# Fitting a nanobody to an acidic loop surface

A surface on which carboxylates alternate with nonpolar side chains poses a chemical problem: a binder must cover the nonpolar patches without stripping charged groups and exposed backbone of water and leaving them unpaired. The target here, a bacterial cytoplasmic protein or possibly one domain of it, presents such a site, built mostly from loops. All structures and binding effects described below are computed, and none is measured.

Target sequence: MDLDLLRAHRHSADHREELLASERCGCFQCLAIFAPQAIGEWIDTPPDAPDDDAAGTTGLCPRCGVDALIGSASGFPIEREFLQAMRERWFGGG

Starting nanobody: QVQLQESGGGLVQAGGSLRLSCAASGTTVSKYSMGWYRQAPGKEREFVAAITRLGILHYADSVKGRFTISRDNAKNTVYLQMNSLKPEDTAVYYCAVNARINPGYYDGSYWGQGTQVTVSS

Backbone model:
Amino acid sequence: MDLDLLRAHRHSADHREELLASERCGCFQCLAIFAPQAIGEWIDTPPDAPDDDAAGTTGLCPRCGVDALIGSASGFPIEREFLQAMRERWFGGG
Amino acid sequence: QVQLQESGGGLVQAGGSLRLSCAASGTTVSKYSMGWYRQAPGKEREFVAAITRLGILHYADSVKGRFTISRDNAKNTVYLQMNSLKPEDTAVYYCAVNARINPGYYDGSYWGQGTQVTVSS
Repeated sequence: MDLDLLRAHRHSADHREELLASERCGCFQCLAIFAPQAIGEWIDTPPDAPDDDAAGTTGLCPRCGVDALIGSASGFPIEREFLQAMRERWFGGG
Repeated sequence: QVQLQESGGGLVQAGGSLRLSCAASGTTVSKYSMGWYRQAPGKEREFVAAITRLGILHYADSVKGRFTISRDNAKNTVYLQMNSLKPEDTAVYYCAVNARINPGYYDGSYWGQGTQVTVSS
């Protein structure tokens, strides 16, 4: 379990292609589950980038705005229980 | 070149209010996720608040209900309204572009020099 949570976390940044290839994406901060098409914001674009479509590589949760997404294409389960375990590990109990 | 200049800090009594400003040049605050972080002496920098490009807001649990992040696109400026201040809010406050909240990937993409906030009991 601990090793699975560490490995899943490596899929939570710089993951645009993986998220877009996923059937489901999940946020381990707010536990929302959604299709990748719901992702409307990306980060890791240089601050001096042009105004056009920026090539951000890390997705933000469309519900809470936190950069805490994993996609099903990672091979990890996009289910409430697994996302809750990720939230506890990375954001603490609550 | 990107520059972020924080201002509005100072000494205030517990229960008081301050508004911090982050004036940006070389970048456009409405195009990026913008955030505030803080660092107390001898402690690691911690997340305070963020506003995404599309206007989604997020706050650290310790400041929810007391702090409000906002931006004024015409002035290219991000604000942090801090109410009901407590001594534990004492820190240097930093504005940042591309705010990150995910632990382990938290790094400074671009930061200002900070503004000191001191809350006396």

Numbering is sequential along each chain and follows no antibody scheme. Initially, the binder's CDR1 lies along target Thr45 to Asp51, and CDR2 meets target Glu41 and Cys64 to Val66. CDR3 reaches target Asp44 and Asp67 and the helical residues His9, Trp90 and Phe91. Each trial modifies the incumbent, the best design so far, and is compared with it.

## Trial 1

G26Y with L54R scores about level with the starting design, which remains the incumbent. Binder Gly26 only grazes target Pro47 and Asp48, and tyrosine finds no lasting partner. Binder Arg54 gives up leucine's packing and backbone hydrogen bond with target Glu41, at no evident net cost.

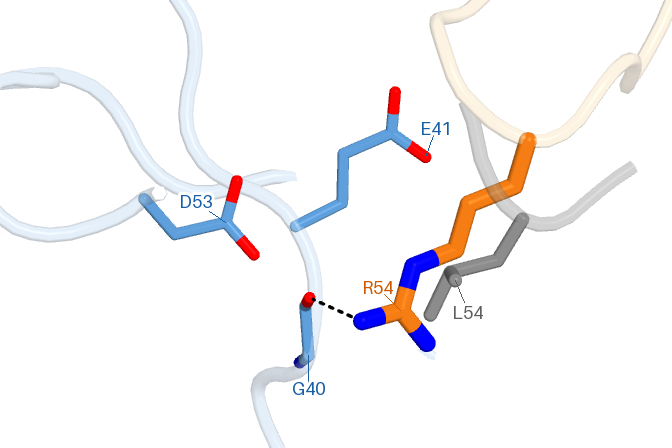
L54R near target Gly40, Glu41 and Asp53, with the old side chain gray, the new one orange and target residues blue. In every panel, a dashed line is a polar contact in that particular model; the discussion ignores those that don't recur across predictions.

## Trial 2

R53F, P103A and G104D together score far below the incumbent. Binder Arg53 originally hydrogen-bonds to target Gly40 and Glu41, while Pro103 rests against target Trp90 and Phe91. Losing proline's rigid, nonpolar ring may matter, but the variant cannot be placed reliably, so the cause stays open.

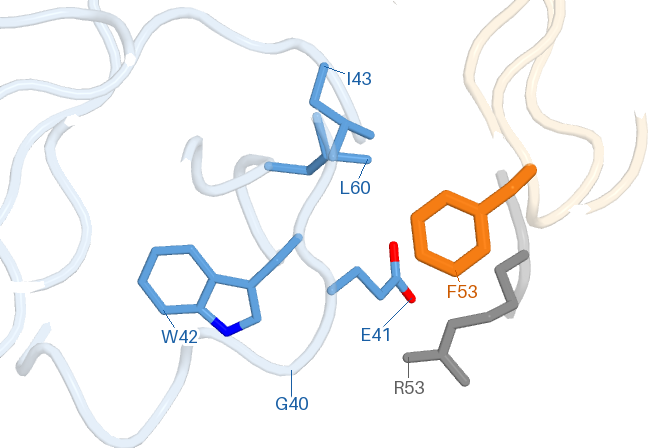
R53F beside target Gly40, Glu41 and Trp42.

## Trial 3

The variant carrying T52S, L57I and D107K is predicted to bind more tightly and becomes the incumbent. Binder Ser52 keeps the hydrogen bond to target Glu41 but sheds threonine's packing against Leu60 and Gly65. Binder Ile57 only brushes the target, and Lys107 makes no stable contact. Elsewhere, binder Tyr32 and Asn98 gain packing against target Pro46 and Asp44, respectively. The charge reversal may suit an acidic target, but no substitution is isolated.

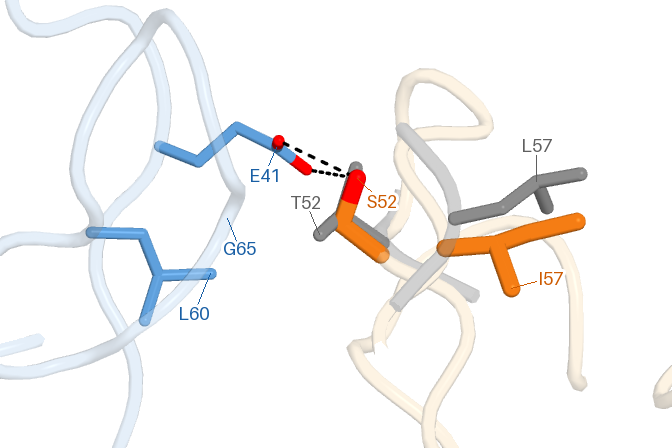
T52S and L57I with target Glu41, Leu60 and Gly65.

## Trial 4

S52N, A99D and R100M score far below the incumbent. Binder Arg100 forms salt bridges with target Asp14 and Asp44 in the incumbent, which methionine cannot do. Removing that cation and adding a neighbouring carboxylate plausibly creates repulsion, although no dependable structure emerges to confirm it.

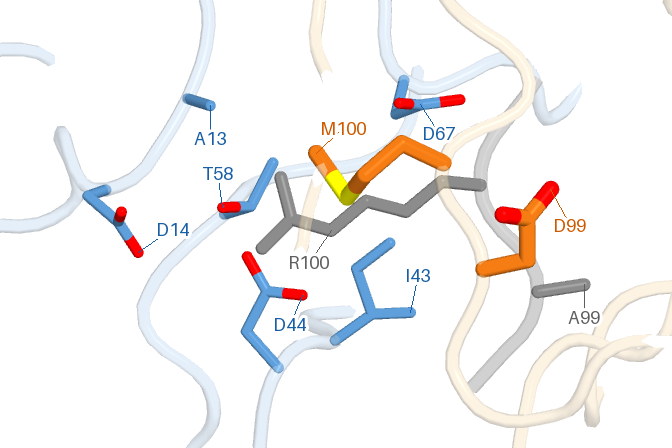
R100M and A99D near target Asp14, Asp44 and Asp67.

## Trial 5

Combining T27P, L54I and I101T puts the design far below the incumbent. The original binder residues each pack and hydrogen-bond: Thr27 with target Pro47, Leu54 with Glu41, and Ile101 with Val66 and Asp67. All three binding loops are altered at once, and the variant's uncertain placement prevents assigning blame.

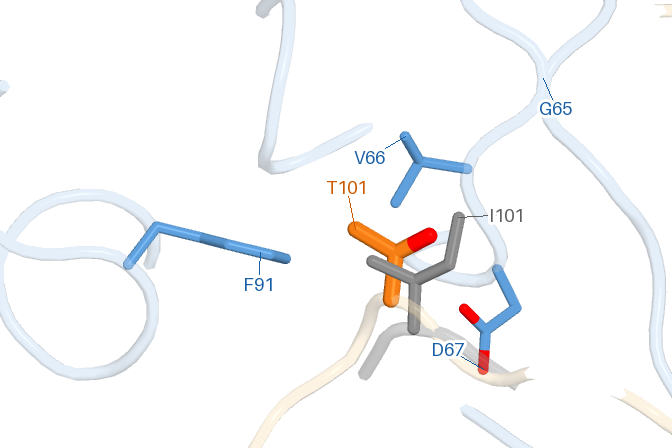
I101T beside target Val66, Asp67 and Phe91.

## Trial 6

With G26K, Y32N and P103G, the nanobody is predicted to bind much more weakly. Binder Tyr32 covers target Thr45 to Pro47, which asparagine scarcely reaches. Binder Gly103 loses proline's contacts with target His9, Trp90 and Phe91, while position 26 stays peripheral. The loss of two packing rings is the likely explanation.

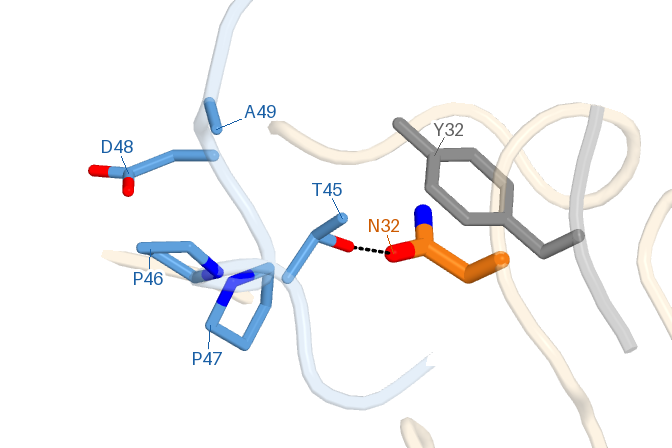
Y32N along target Thr45, Pro46 and Pro47.

## Trial 7

The pair R53D and Y105E scores far below the incumbent. The binder's new aspartate loses the hydrogen bonds to target Gly40 and Glu41, and its glutamate abandons tyrosine's contacts with target His9 and Ala13. Binder Val2 and Thr27 also leave target Pro47, suggesting that added negative charge unsettles the wider interface.

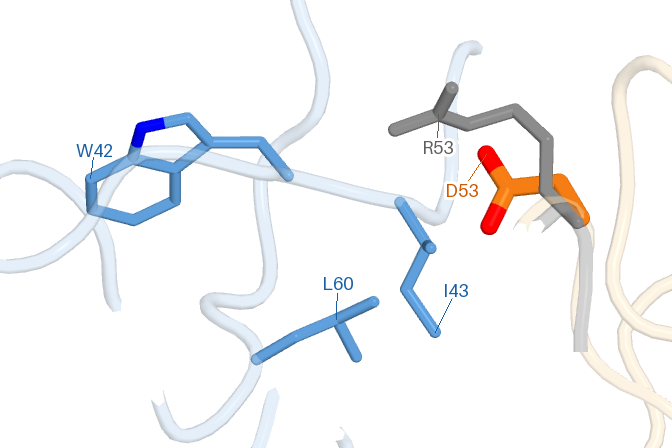
R53D near target Trp42, Ile43 and Leu60, with the old binder laid onto the new pose.

## Trial 8

K31N, Y32I and R53T yield a design predicted to bind much more weakly. Binder Asn31 trades a salt bridge with target Asp51 for a hydrogen bond, and Ile32 largely withdraws from target Thr45 to Pro47. Binder Thr53 still engages target Glu41 but not Gly40. Losing two cations and an aromatic face probably outweighs the new contacts.

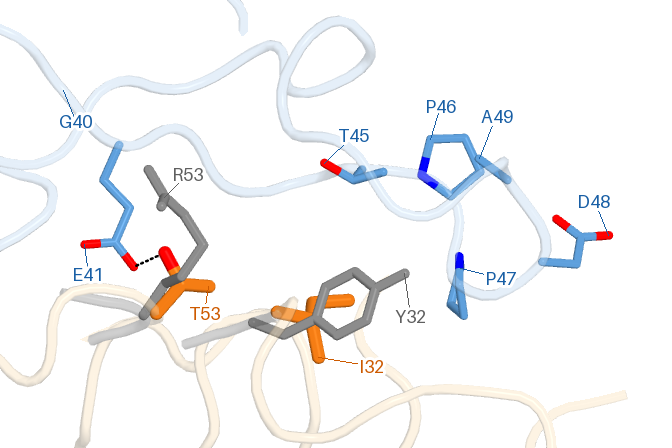
Y32I and R53T with target Glu41 and Thr45 to Pro47.

## Trial 9

S33A, I101E and Y110M score far below the incumbent. Binder Ala33 gains packing against target Ile43, but binder positions 2, 27 and 110 all lose target Pro47. Binder Glu101 preserves isoleucine's contacts, yet brings a carboxylate near target Asp67, so unchanged contacts may conceal repulsion.

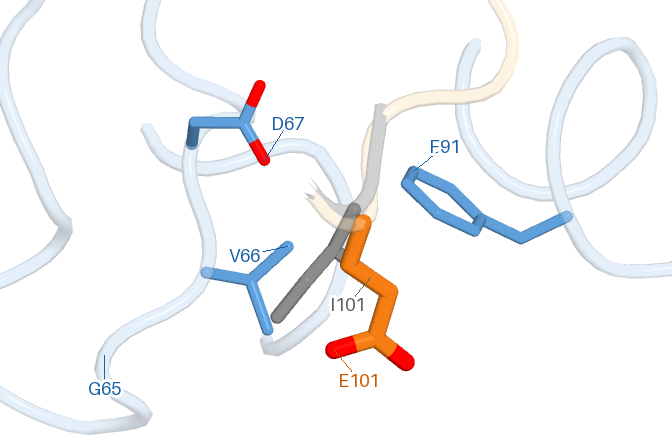
I101E beside target Val66 and Asp67.

## Trial 10

With S33R and H58N, the design is predicted to bind more tightly, and both substitutions are carried forward. Where serine hardly reaches target Ile43, binder Arg33 lies against it, hydrogen-bonds to the Gly65 backbone and forms a salt bridge with Asp67. Binder Asn58 exchanges packing against target Gln29 and Val66 for a hydrogen bond to the Cys64 backbone. Arginine's aliphatic stem and charged tip seem well matched to this mixed patch, though either substitution may contribute.

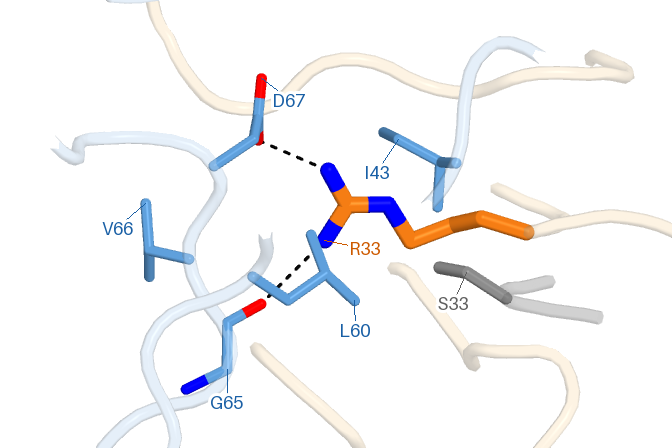
S33R among target Ile43, Gly65 and Asp67.

## Trial 11

T28K and L54R leave predicted binding essentially unchanged, and the incumbent stands. Binder Lys28 only skims target Asp51. This time binder Arg54 keeps the contacts with target Glu41, adding a hydrogen bond to Gly40 and a salt bridge to target Asp53. The cost of desolvation may offset these additions.

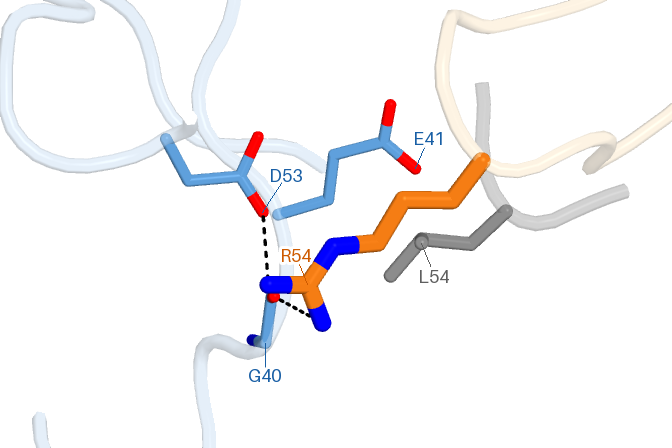
L54R with target Gly40, Glu41 and Asp53.

## Trial 12

R33F, R100F and G104N drop the design far below the incumbent. Both phenylalanines lie against target Ile43, but the salt bridges to target Asp67 and Asp44 disappear. Binder Asn104 gains hydrogen bonds to target His9 and Ser12, while Pro103 loses target Trp90. Covering carboxylates without pairing them is a likely penalty.

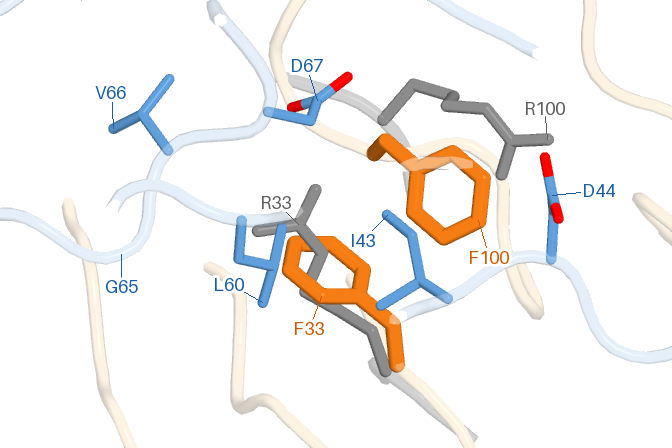
R33F and R100F near target Ile43, Asp44 and Asp67.

## Trial 13

A variant with R33V, S52K and R53F is predicted to bind much more weakly. Binder Val33 retains target Ile43 but cannot bond to Gly65 or Asp67. Binder Lys52 and Phe53 both touch target Glu41 without their predecessors' hydrogen bonds to it. A nearby lysine apparently does not make up for these specific polar contacts.

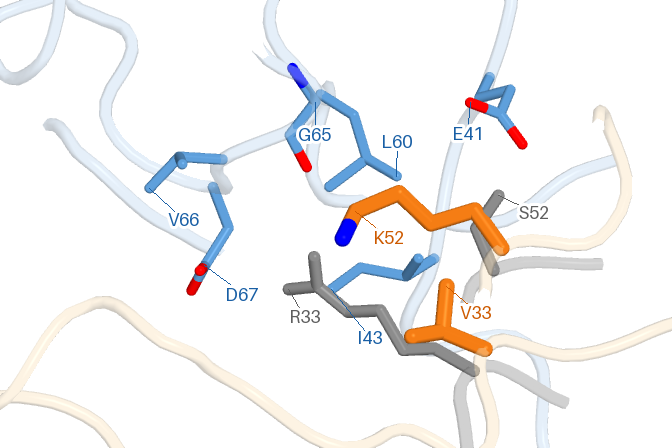
R33V and S52K with target Glu41, Ile43, Gly65 and Asp67.

## Trial 14

N102D with G104F scores below the incumbent. Binder Asp102 keeps a hydrogen bond to target His9 but loses those to Ser12 and the Asp67 backbone, plausibly because aspartate lacks the amide donor. Binder Phe104 meets target Trp90 as Pro103 loses it, exchanging one packing partner for another.

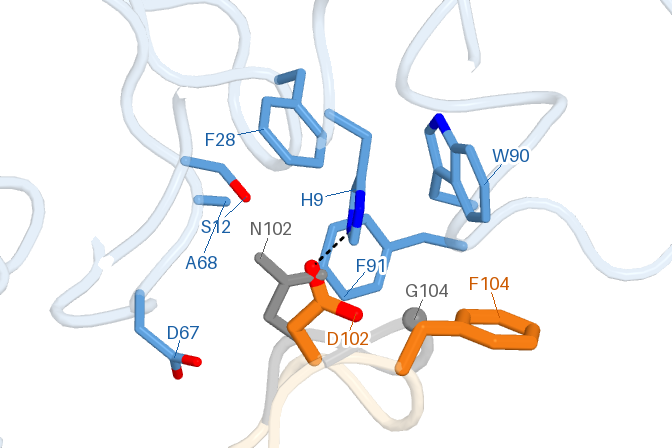
N102D and G104F near target His9, Ser12, Asp67 and Trp90.

## Trial 15

T28K, Y32F and G108L score above the incumbent, and this design replaces it. Binder Tyr32 has no persistent contact in the outgoing design, whereas Phe32 lies across target Thr45, Pro46 and Pro47. Binder Lys28 finds no stable partner, and Leu108 only grazes target Asp14. Restored aromatic packing against proline is the most visible explanation, although it is not tested alone.

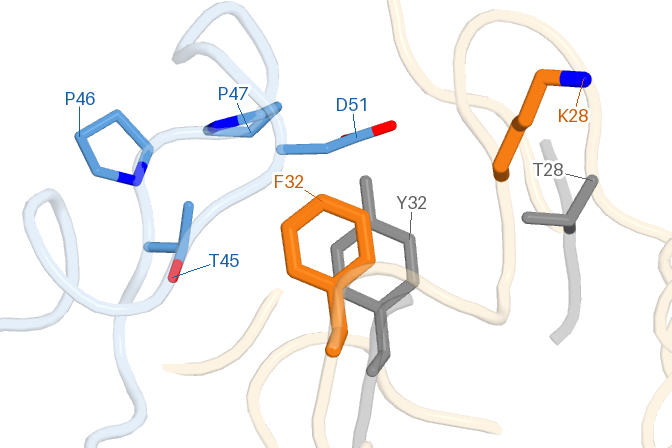
Y32F and T28K with target Thr45, Pro46, Pro47 and Asp51.

## Trial 16

After S52A and R100S, the nanobody is predicted to bind more weakly. Binder Ala52 lacks the hydroxyl that bonds to target Glu41, and Ser100 replaces the salt bridge to target Asp44 with a hydrogen bond to Asp67. Binder Tyr105 also loses target His9, which suggests that CDR3 loosens.

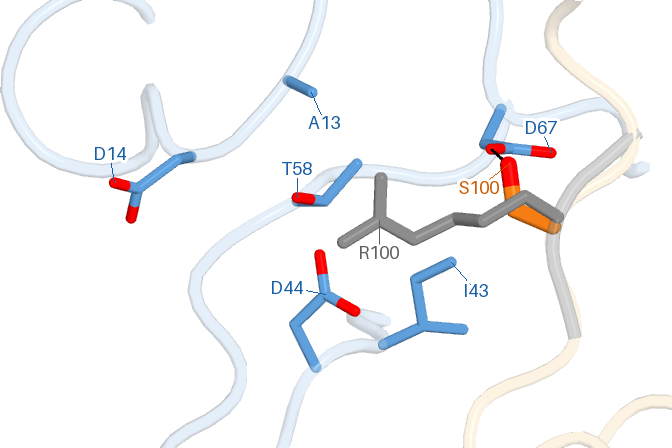
R100S near target Asp14, Asp44 and Asp67.

## Trial 17

F32Q and I101N score below the incumbent. Binder Gln32 hydrogen-bonds to the backbone of target Pro47 but forfeits the ring's broad packing, probably a poor exchange. Binder Asn101 retains isoleucine's contacts. Elsewhere, binder Tyr105 loses target His9, and a new salt bridge from Lys107 to target Asp14 does not rescue the design.

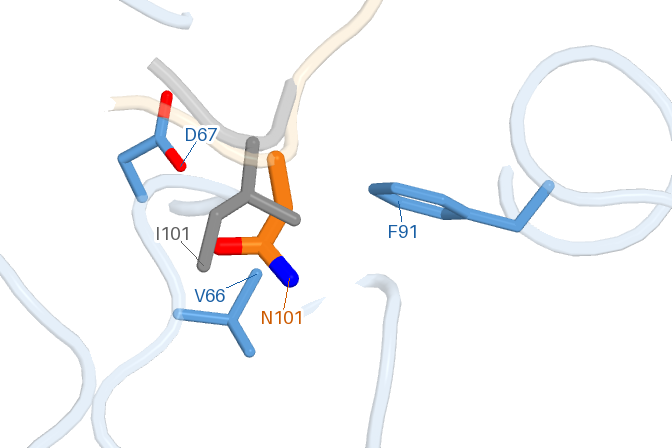
I101N beside target Val66, Asp67 and Phe91.

## Trial 18

Together, R53Y, N98R and R100D score far below the incumbent. Binder Asn98 ordinarily bonds to the backbone of target Asp44 and Thr45, while Arg100 pairs with the Asp44 carboxylate. Crowding and charge repulsion there are reasonable inferences, but the variant has no trustworthy modelled arrangement.

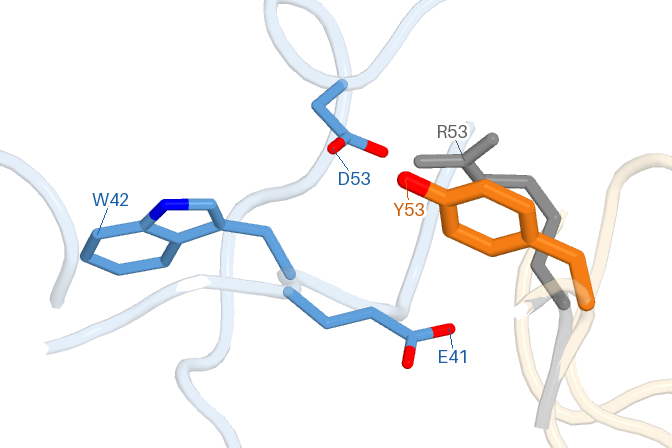
R53Y near target Glu41, Trp42 and Asp53, with the variant laid onto the earlier design's pose.

## Trial 19

The combination of R33V, S52Y and L108F is predicted to bind much more weakly. Binder Val33 loses arginine's bonds to target Gly65 and Asp67, and Tyr52 bonds to Asp67 instead of target Glu41. Binder Phe108 gains packing along target Asp44 to Pro46, but may displace binder Asn98, which loses Asp44.

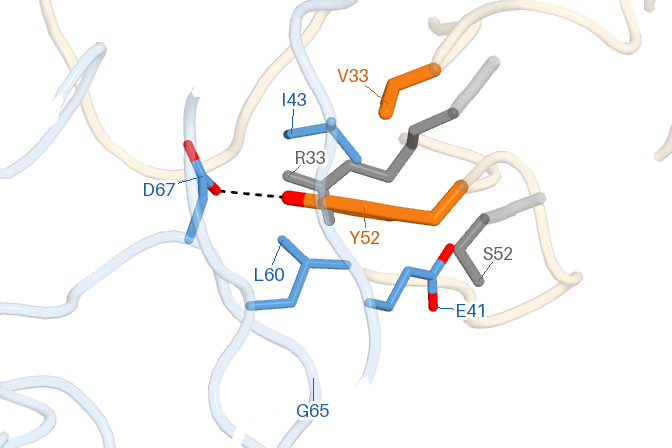
S52Y and R33V with target Glu41, Ile43, Leu60 and Asp67.

## What the target asks of a binder

The best design is that of trial 15, which scores far above the start. It carries T28K, Y32F, S33R, T52S, L57I, H58N, D107K and G108L.

Final nanobody: QVQLQESGGGLVQAGGSLRLSCAASGTKVSKFRMGWYRQAPGKEREFVAAISRLGIINYADSVKGRFTISRDNAKNTVYLQMNSLKPEDTAVYYCAVNARINPGYYKLSYWGQGTQVTVSS

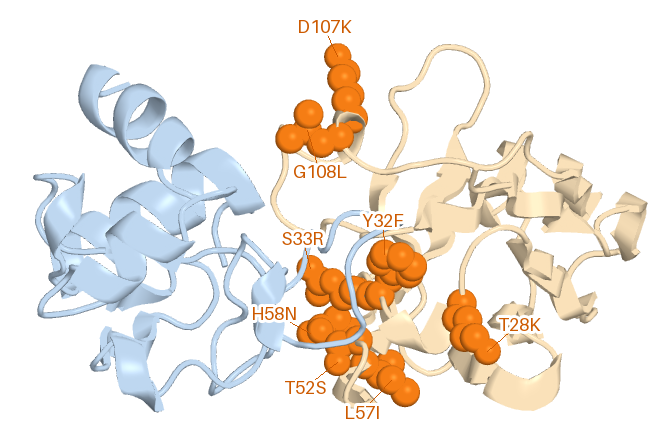
The final complex, with the target pale blue, the binder pale orange and side chains that differ from the start as orange spheres.

Because substitutions come in groups, preferences at single positions remain inferences. The predictions favor arginine at binder positions 33 and 100, paired with target Asp67 and Asp44, and the best design keeps Lys31 opposite target Asp51. Around these charges they favor compact hydrogen-bonding groups on the binder: Ser52 for target Glu41, Asn58 and Asn98 for exposed loop backbone, and Asn102 for target His9, Ser12 and Asp67. The backbone of binder residues 53 and 54 further holds target Glu41.

On the less polar patches, the predictions favor rings and aliphatic groups. Binder Phe32 covers target Thr45 to Pro47 with help from Tyr110 at Pro47, Ile101 meets target Val66, Pro103 meets target Trp90 and Phe91, and Tyr105 lies against target His9 and Ala13.

They disfavor new carboxylates in the binding loops, since every variant that adds one scores lower. Variants that enlarge position 52, remove the ring at 32 or 103, or trade the paired arginines for nonpolar groups also fare poorly. Extra positive charge is no guarantee of improvement, as the Arg54 variants show: the predictions favor it as part of an interface that also keeps its packing and backbone hydrogen bonds.